# Antibody Fv design against a PIN domain-containing protein from the TACK group

Target sequence: MKRRVYVNKRKFRVLLDTSFILPFLGFKTDEVVMKTLPKLRNYDLYYSDLSLLEALWKIVKVIKREDLGIVVEGLKLIKRDLSLLDIDERAVEVALTLYICGHKDLIDNLLYGIAVSKNTKFLTVDKTLKDFVKEQGYVDVFIHPEELE

Starting Fv, numbered sequentially along each chain: VH: DVQLQESGPSLVKPSQTLSLTCSVTGDSSTIGPWSWIRKFPGNRLEYMGYVFGVRNTYYNPSLKSRISITRDTSKNQYYLDLNSVTTEDTATYYCANDGFEYWGQGTLVTVSA VL: DIVLTQSPATLSVTPGNSVSLSCRASQSVRRSLHWYQQKSHESPRLLIKYASESESGIPSRFRGRGRGTRFRLSINSVETEDFGMYFCQQDYDYPYTFGGGTKLEIK

Predicted structure:
């Protein structure tokens, strides 16, 4: 566990979805995400290599030579200030179950599964997965950026 | 404990660029946000903007065309550049973390011909 | 911009007495209103965050309350070290704004 807690008294453990990883790598995303970034300092932040890979996939479509250093520095910040959560068998079971039940976005399913398995909130702007898991009777671990304090 | 220290010139001529450095030390997150605030003569405080992560910025619309906030993560420093200054930019400039628990000591910058 | 109006502008008090400072917002900031003390030649010092939460190390004689558009900072039994400027600040919406301040001075 990282030593960041001394500045964050109202901490949830929060897993970041890909939209929140992109700004750390120096790329803008939805305004609602960008406006709430400062509030992340109040939380115990986690990331997955799945979100990092998905972010890099989006980045390669627009990256220029001058951005390379920014992405590398962003990754250094992520590794220093956020904590990595790995995929485990429980996350895979949850994710594949959601896939079989009809939610075909496997990366999002895995991120949800990790959040459930590791007892974190899942910070995302995506309402579709939240509505889907609610219909299936799964636990609601979602938090929207507008709910951050 | 986190400590912030402003540095830079105390006198700047009109139309020039005001450039300040904030150095951050202590056991703290380096993600930010890291903010600049200024206090005018007469005790009026103005939030200027922040940098978060490597290059995510917010600037007060009153300063948007003139302000730039950047950082060097390897030195744990961040910078304020304010272009085309006038005597109305004379103020004490502070750097602070967002949430404003930690402030630098402040540096008075006078804009005078 | 959300305007914060502080009153009174100056408040004279004899040490040992209690005072209350007012901050009014031009629109609701919910509980996103914070209080700072600034003594001469010093940097602002955070006292109260989110209307009523004391910052670590702040004496219990400082107490905040309010929500929405009306907020107050109370100082019970003012001490000589308490004289200086007091500012409210909102971070509900950008740009963040500060009140004009209340000067607390010895009577």
């Amino acid at each position: 566990m990282k030593r960041r807690v001394y500045v964050n008294k109202r901490k949830f453990r929060v897993l970041l979805d890909t939209s929140f990883i992109l700004p750390f790598l120096g790329f803008k995303t939805d305004e609602v995400v960008m406006k709430t970034l400062p509030k992340l300092r109040n939380y115990d932040l986690y990331y997955s290599d799945l979100s990092l890979l998905e972010a890099l996939w989006k980045i390669v479509k627009v990256i220029k030579r001058e951005d390379l250093g920014i992405v590398v520095e962003g990754l250094k910040l992520i590794k220093r200030d956020l904590s990595l959560l790995d995929i485990d068998e429980r996350a895979v079971e949850v994710a594949l179950t959601l896939y079989i039940c009809g939610h075909k976005d496997l990366i999002d399913n895995l991120l949800y599964g990790i959040a459930v398995s590791k007892n974190t909130k899942f910070l995302t702007v995506d309402k579709t997965l939240k509505d889907f898991v609610k219909e299936q009777g799964y636990v609601d671990v979602f938090i929207h950026p507008e709910e951050l304090e | 404990d986190v400590q912030l220290q402003e540095s830079g010139p105390s006198l700047v001529k009109p139309s020039q660029t005001l450039s300040l450095t904030c150095s951050v030390t202590g056991d703290s997150s380096t993600i930010g946000p890291w903010s600049w605030i200024r206090k005018f003569p007469g005790n009026r405080l103005e939030y200027m903007g922040y940098v978060f992560g490597v290059r995510n910025t917010y600037y007060n619309p009153s300063l948007k065309s003139r302000i730039s906030i950047t950082r060097d993560t390897s030195k744990n420093q961040y910078y304020l550049d304010l272009n085309s200054v006038t005597t109305e930019d004379t103020a004490t400039y502070y750097c602070a973390n967002d949430g404003f628990e930690y402030w630098g000591q402040g540096t008075l910058v006078t804009v005078s011909a | 911009d959300i305007v914060l109006t502080q009153s009174p502008a100056t408040l004279s008090v004899t040490p040992g007495n209690s005072v209350s400072l007012s901050c009014r917002a031009s629109q609701s900031v919910r509980r996103s209103l914070h209080w700072y003390q600034q003594k001469s030649h010093e940097s602002p010092r955070l006292l109260i965050k989110y209307a009523s939460e004391s910052e670590s190390g702040i004496p219990s004689r400082f107490r905040g309350r309010g929500r929405g558009t009306r907020f107050r900072l109370s100082i019970n039994s003012v001490e000589t070290e308490d004289f200086g400027m007091y500012f409210c600040q909102q971070d509900y919406d950008y740009p963040y704004t500060f009140g004009g301040g209340t000067k607390l001075e010895i009577k």

Nothing here was measured in a lab: structures and outcomes alike are computed predictions.

## Trial 1: heavy-chain Y50K

It seems that heavy-chain Y50K is highly unfavorable to predicted binding, compared with the baseline (the best design so far, here the starting Fv). Tyr50, in CDR-H2, rests against the target's Pro38. With lysine there, the complex cannot be modelled reliably. An aromatic ring offers proline a broad, flat surface, and a flexible, charged chain is probably a poor substitute. Tyr50 stays.

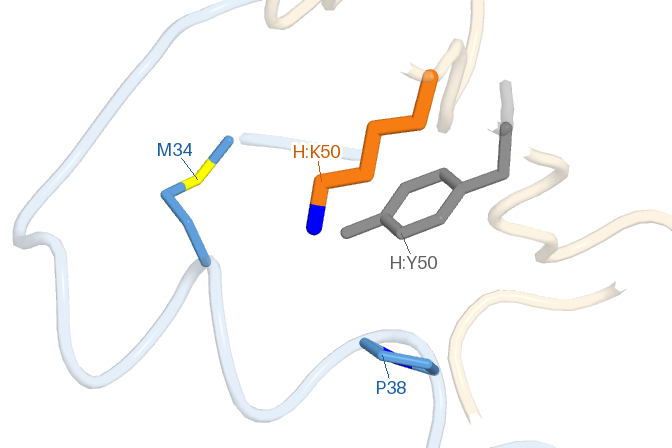
Heavy-chain Y50K near the target's Met34 and Pro38, with the old side chain in gray, the new one in orange and target residues in blue. Dashes in these pictures mark polar contacts in a single prediction; only those that persist from model to model count as bonds in the text.

## Trial 2: heavy-chain G32R + Y102N

Heavy-chain G32R + Y102N gives a design predicted to bind about as tightly as the baseline. Gly32 in CDR-H1 only grazes the target's Arg41, and arginine puts a second positive charge beside it. Tyr102 in CDR-H3 brushes the target's Tyr6, while asparagine makes no lasting contact.

The Fv also shifts. Heavy-chain Ser28 gains a backbone hydrogen bond to the target's Arg80 and heavy-chain Thr30 meets Leu77, but heavy-chain Ile31 loses its backbone hydrogen bond to Asp81. Gains and losses may cancel, though the effects of the two mutations cannot be separated. Neither is kept.

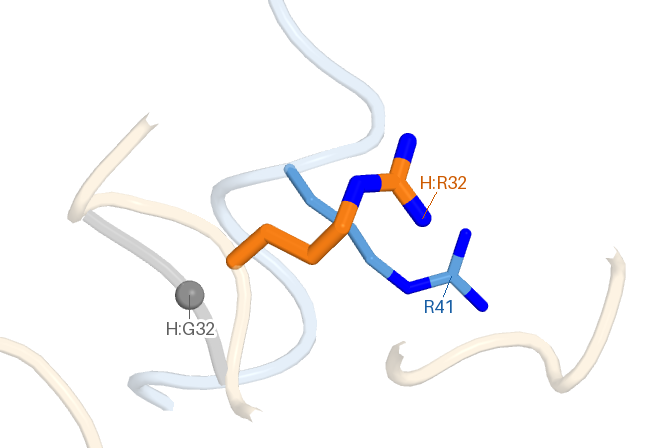
Heavy-chain G32R beside the target's Arg41.

## Trial 3: heavy-chain G99R

By the model's reckoning, the heavy-chain G99R variant is about as good a binder as the baseline. Gly99 in CDR-H3 lies at the edge of contact with the target's Arg41. Arginine reaches further, lying against Arg41 and Asn42 and hydrogen bonding to the latter. It also brings like charges together, which plausibly offsets the added contact. The baseline is unchanged.

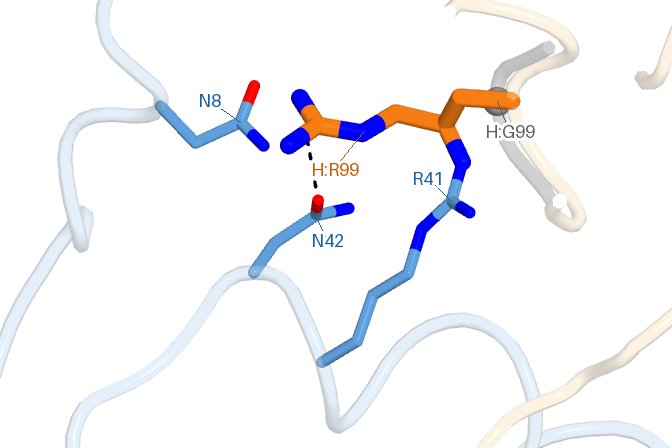
Heavy-chain G99R with the target's Asn8, Arg41 and Asn42.

## Trial 4: heavy-chain F52L + V54G

The heavy-chain F52L + V54G variant is predicted to be a far worse binder than the baseline. Both positions are in CDR-H2. Phe52 sits against the target's Phe24 and Leu37, and Val54 lies on a helix, touching Ile70, Glu73 and Leu77. The variant has no dependable modelled complex.

Leucine remains hydrophobic but changes the shape at 52, while glycine removes the side chain at 54 and makes the loop more flexible. Thinning this nonpolar surface is a likely cause, but neither mutation can be blamed alone. Both are dropped.

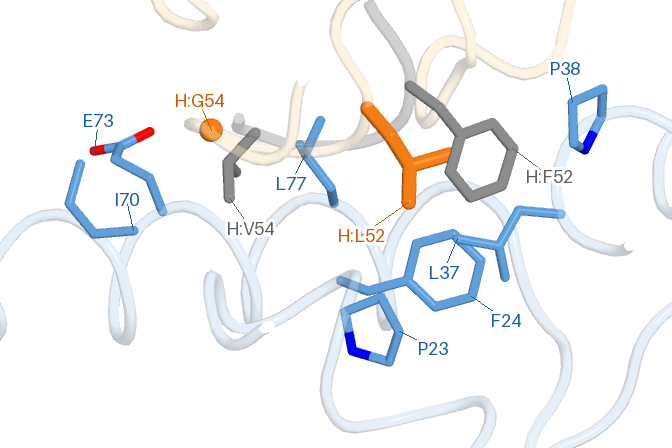
Heavy-chain F52L + V54G with target residues including Phe24, Leu37, Ile70, Glu73 and Leu77.

## Trial 5: heavy-chain N56A

Predicted binding for heavy-chain N56A is better than that of the baseline. Asn56 in CDR-H2 hydrogen bonds to the backbone of the target's Pro23 and presses against Pro23, Met34 and Leu37. Alanine gives up the hydrogen bond and touches these residues only lightly. The Fv settles into a new position, where heavy-chain Tyr50 hydrogen bonds to the backbone of Met34.

A polar amide is costly to bury among nonpolar side chains, and a smaller residue may also let the loop seat more comfortably. A hydrogen bond is not always worth the group that makes it. N56A joins the baseline.

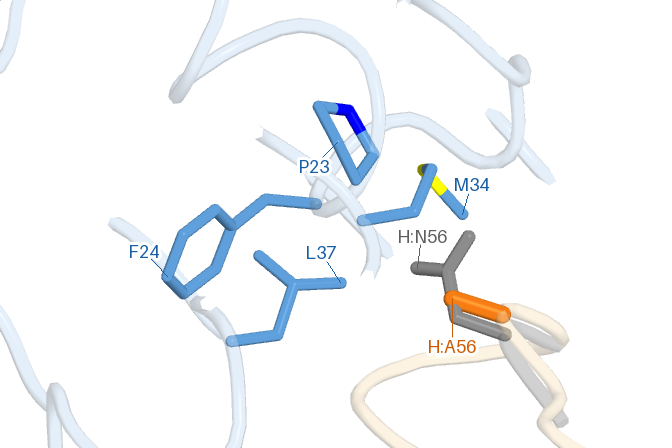
Heavy-chain N56A with the target's Pro23, Phe24, Met34 and Leu37.

## Trial 6: heavy-chain P33W

Placed in the baseline, heavy-chain P33W appears unfavorable to modelled binding. Pro33 in CDR-H1 sits against the target's Pro38. Tryptophan spreads over Leu37, Pro38, Leu40 and Arg41 and hydrogen bonds to the backbone of Leu37. Across the interface, light-chain Tyr50 loses contact with the target's Glu149.

The richer local contacts do not explain the result. The large ring may disturb the fit elsewhere, or the loop may depend on proline's rigidity. Pro33 is retained.

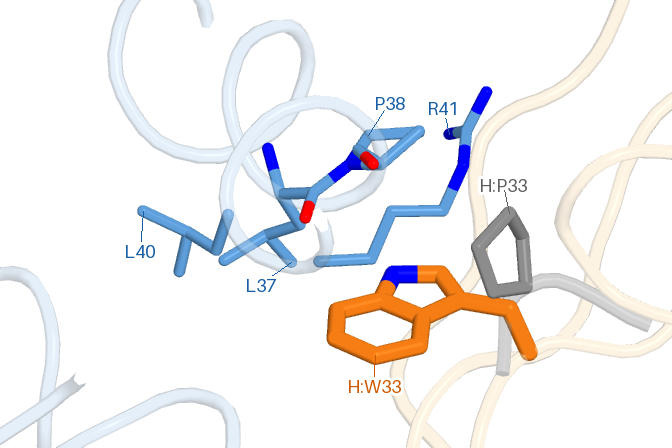
Heavy-chain P33W with the target's Leu37, Pro38, Leu40 and Arg41.

## Trial 7: heavy-chain A56Y

With heavy-chain A56Y, the Fv is expected to bind more loosely than the baseline. Where alanine skims the target's Pro23, Met34 and Leu37, tyrosine lies against Lys28, Met34 and Leu37. Heavy-chain Asp98 gains contact with the target's Pro38, and heavy-chain Glu101 forms a salt bridge with Arg41, but the hydrogen bond from heavy-chain Tyr50 to Met34 disappears.

That bond is present with alanine and absent with both asparagine and tyrosine, which suggests that a small residue at 56 lets its neighbors fit better. Ala56 remains.

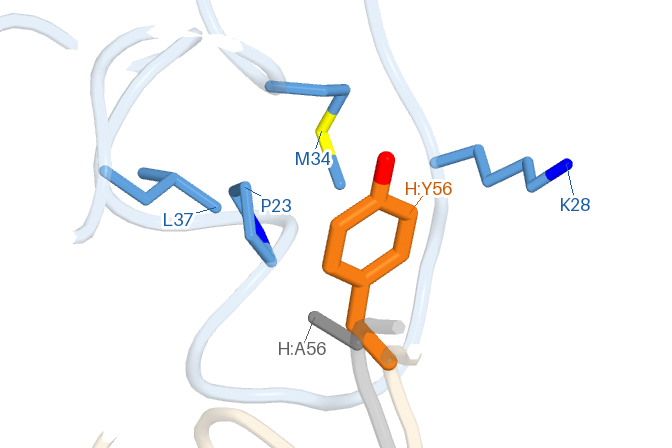
Heavy-chain A56Y with the target's Pro23, Lys28, Met34 and Leu37.

## Trial 8: light-chain D91Y

The model makes the light-chain D91Y variant a weaker binder than the baseline. Asp91 in CDR-L3 has only a glancing contact with the target's Lys39, and tyrosine does little more, brushing Pro38 and Lys39.

Most of the change is elsewhere. Heavy-chain Asp98 and Glu101 form salt bridges with the target's Arg41, and light-chain Tyr92 gains a backbone hydrogen bond to Lys39. Hydrogen bonds are lost from heavy-chain Thr73 to Glu73 and from light-chain Tyr94 to the backbone of Lys35. These exchanges give no clear explanation, but removing an acid that faces a basic stretch of the target may be the cost. Asp91 stays.

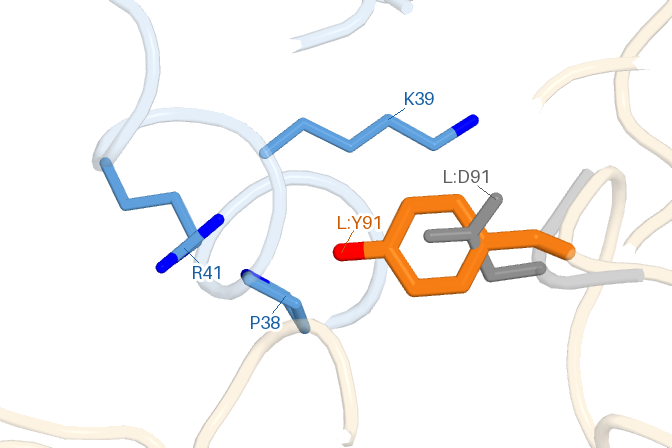
Light-chain D91Y with the target's Pro38, Lys39 and Arg41.

## Trial 9: light-chain K49T

The light-chain K49T variant is predicted to bind the target about as well as the baseline. Neither lysine nor threonine at this framework position holds a contact with the target, so there is little to gain or lose. The only addition is a distant contact between heavy-chain Thr30 and the target's Arg80. The mutation is not carried forward.

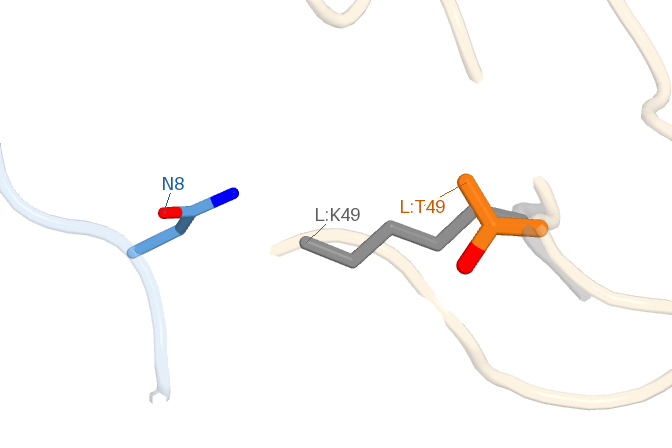
Light-chain K49T with the target's Asn8.

## Trial 10: heavy-chain F52R

Predicted binding for heavy-chain F52R is far worse than that of the baseline. The phenylalanine ring that meets the target's Phe24 and Leu37 gives way to a long, charged side chain, and the model finds no convincing way to dock the Fv.

Arginine would probably have to shed water in a nonpolar site without an acidic partner to compensate. As a single mutation, this shows that the prediction is sensitive to position 52 itself. F52R is discarded.

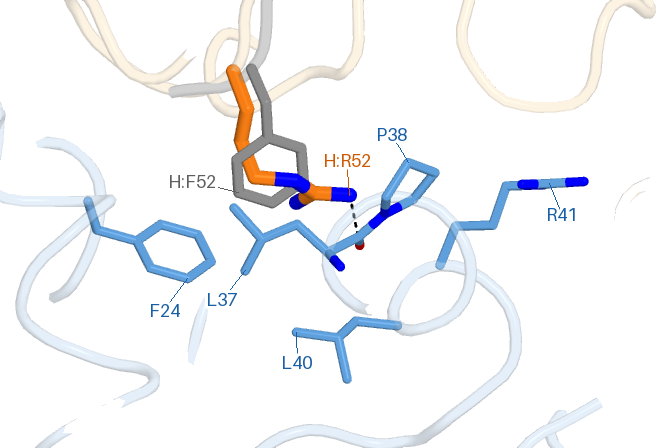
Heavy-chain F52R with the target's Phe24, Leu37, Pro38, Leu40 and Arg41.

## Trial 11: heavy-chain R55D

Heavy-chain R55D, added to the baseline, looks strongly unfavorable to computed binding. Arg55 in CDR-H2 forms a salt bridge with the target's Asp67, hydrogen bonds to the backbone of Gly26, and lies along Gly26 and Ile70. With aspartate, the placement of the Fv becomes uncertain.

Aspartate is much shorter, cannot donate that hydrogen bond, and would repel Asp67. Arginine's reach and charge both seem well matched to this site, and Arg55 is kept.

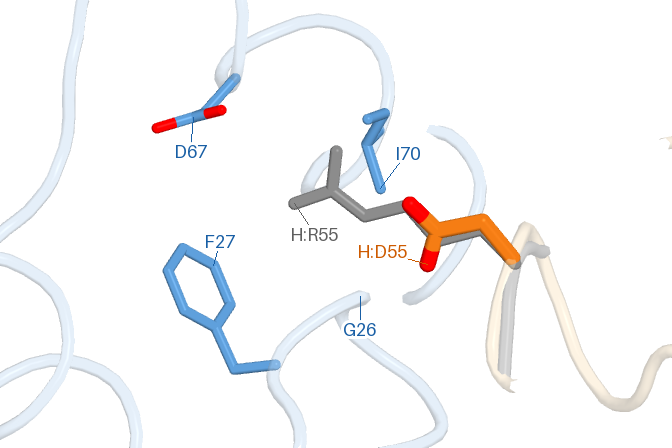
Heavy-chain R55D with the target's Gly26, Phe27, Asp67 and Ile70.

## Trial 12: heavy-chain W34K

Heavy-chain W34K yields a design predicted to bind more tightly than the baseline. Neither tryptophan nor lysine at this CDR-H1 position makes a lasting contact with the target. Nearby, heavy-chain Thr30 gains contact with the target's Leu77 and hydrogen bonds to Asp81 through both backbone and side chain. Heavy-chain Ile31 loses contact with Phe24, and heavy-chain Asp98 with Arg41.

The effect is presumably indirect, with the replacement of a bulky ring letting CDR-H1 sit differently against the target. Such a residue often supports the antibody's own fold, so stability would be worth checking. W34K enters the baseline.

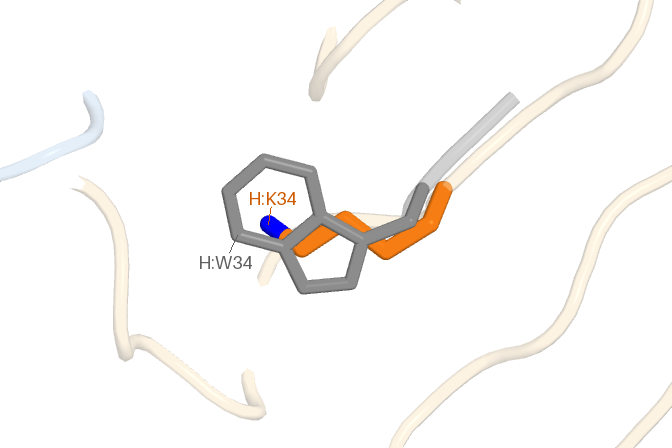
Heavy-chain W34K, with no target residue close enough to be drawn.

## Trial 13: heavy-chain F52I + light-chain Y94T

According to the model, the variant with heavy-chain F52I + light-chain Y94T is a stronger binder than the baseline. Ile52 keeps phenylalanine's contacts with the target's Phe24 and Leu37 and adds Pro38, while heavy-chain Ile31 regains Phe24. In CDR-L3, Tyr94 lies against the target's Lys35 and hydrogen bonds to its backbone, whereas threonine hardly reaches it.

A compact, branched hydrophobe may fit this patch well, although the gain cannot be assigned to either mutation. The result also raises the possibility that losing Val54 drove the drop in trial 4, though leucine and isoleucine need not fit alike. Both mutations are carried forward.

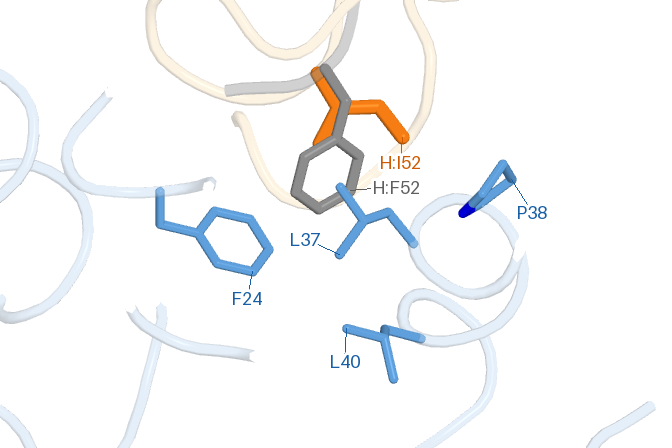
Heavy-chain F52I with the target's Phe24, Leu37, Pro38 and Leu40.

## Trial 14: light-chain K49S

Against this target, the light-chain K49S variant is expected to perform about as well as the baseline. In the current complex, Lys49 lies near the like-charged Lys9 of the target. Serine removes that pairing and makes no stable contact of its own. Any repulsion is probably weak, and as with threonine earlier, the position seems to matter little. The baseline keeps Lys49.

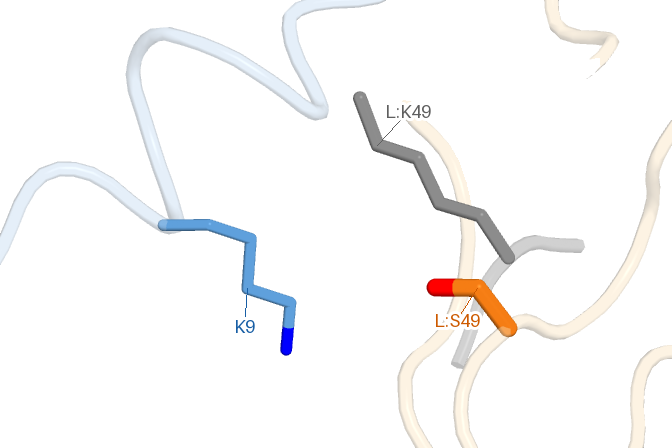
Light-chain K49S near the target's Lys9.

## Trial 15: light-chain D91E

Predicted binding for light-chain D91E is about equal to that of the baseline. By now Asp91 forms a salt bridge with the target's Arg41. Glutamate preserves it, and light-chain Tyr50 gains a hydrogen bond to the same arginine. Together with the tyrosine variant in trial 8, this suggests that the negative charge matters more than the exact length of the side chain. Asp91 is retained.

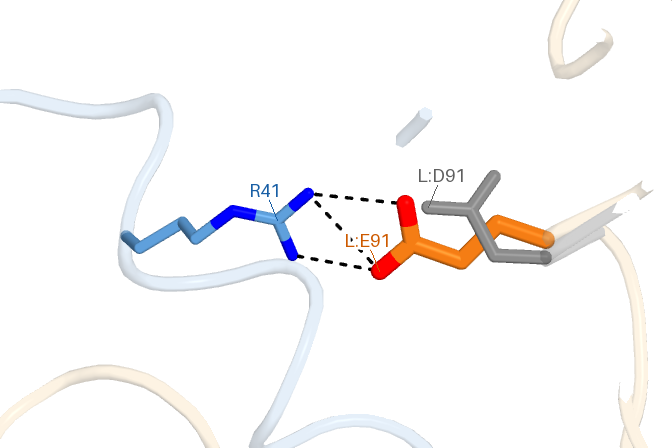
Light-chain D91E with the target's Arg41.

## Trial 16: heavy-chain I52T + light-chain Y50A

The pair heavy-chain I52T + light-chain Y50A appears very unfavorable to predicted binding relative to the baseline. Ile52 nestles against the target's Phe24, Leu37 and Pro38, and light-chain Tyr50 in CDR-L2 hydrogen bonds to Asn42. No trustworthy complex emerges for the variant.

Threonine keeps isoleucine's branching but is smaller and brings a hydroxyl into a nonpolar patch, while alanine cannot make tyrosine's hydrogen bond. Either change, or both, could be responsible. Neither is adopted.

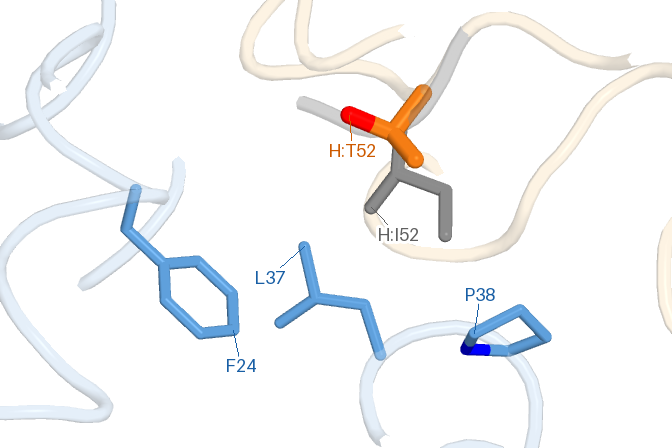
Heavy-chain I52T with the target's Phe24, Leu37 and Pro38.

## The final design

The best design comes from trial 13 and carries heavy-chain W34K + F52I + N56A and light-chain Y94T. It is predicted to bind far better than the starting Fv, and its interface is modelled with confidence.

Final sequence: VH: DVQLQESGPSLVKPSQTLSLTCSVTGDSSTIGPKSWIRKFPGNRLEYMGYVIGVRATYYNPSLKSRISITRDTSKNQYYLDLNSVTTEDTATYYCANDGFEYWGQGTLVTVSA VL: DIVLTQSPATLSVTPGNSVSLSCRASQSVRRSLHWYQQKSHESPRLLIKYASESESGIPSRFRGRGRGTRFRLSINSVETEDFGMYFCQQDYDTPYTFGGGTKLEIK

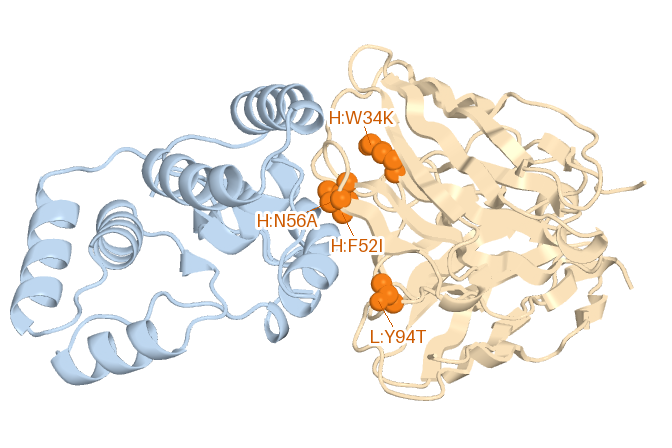
The whole final complex, with the target in pale blue, the binder in pale orange and the side chains that differ from the start as orange spheres.

## What this target wants from a binder

The predictions favor nonpolar cover for the target's Phe24, Leu37 and Pro38. Heavy-chain position 52 suits isoleucine or phenylalanine, with heavy-chain Tyr50 and Pro33 against Pro38. Heavy-chain Ile31 extends the contact from Phe24 to Leu40, Leu45 and Leu82, and heavy-chain Val54 covers Ile70. Heavy-chain position 56 does best small, and lysine is preferred to tryptophan at heavy-chain 34, apparently for indirect reasons.

Around this core, they favor arginine at heavy-chain 55 for the target's Asp67 and Gly26, and either acid at light-chain 91 for Arg41. The final model also has hydrogen bonds from heavy-chain Ser28, Thr30 and Thr73 to the target's Arg80, Asp81 and Glu73, respectively, and from light-chain Tyr50 to Asn42. Light-chain Arg30 and Arg31 pair with Glu149. None of these supporting residues is tested alone.

The predictions argue against lysine at heavy-chain 50, arginine at 52, aspartate at 55, and large aromatics at heavy-chain 33 and 56 or light-chain 91. Shrinking heavy-chain 52 together with heavy-chain 54 or light-chain 50 is also heavily penalized. Adding arginine near the target's Arg41 or changing light-chain 49 brings no predicted gain. Fit and matching chemistry appear to count for more here than additional contacts.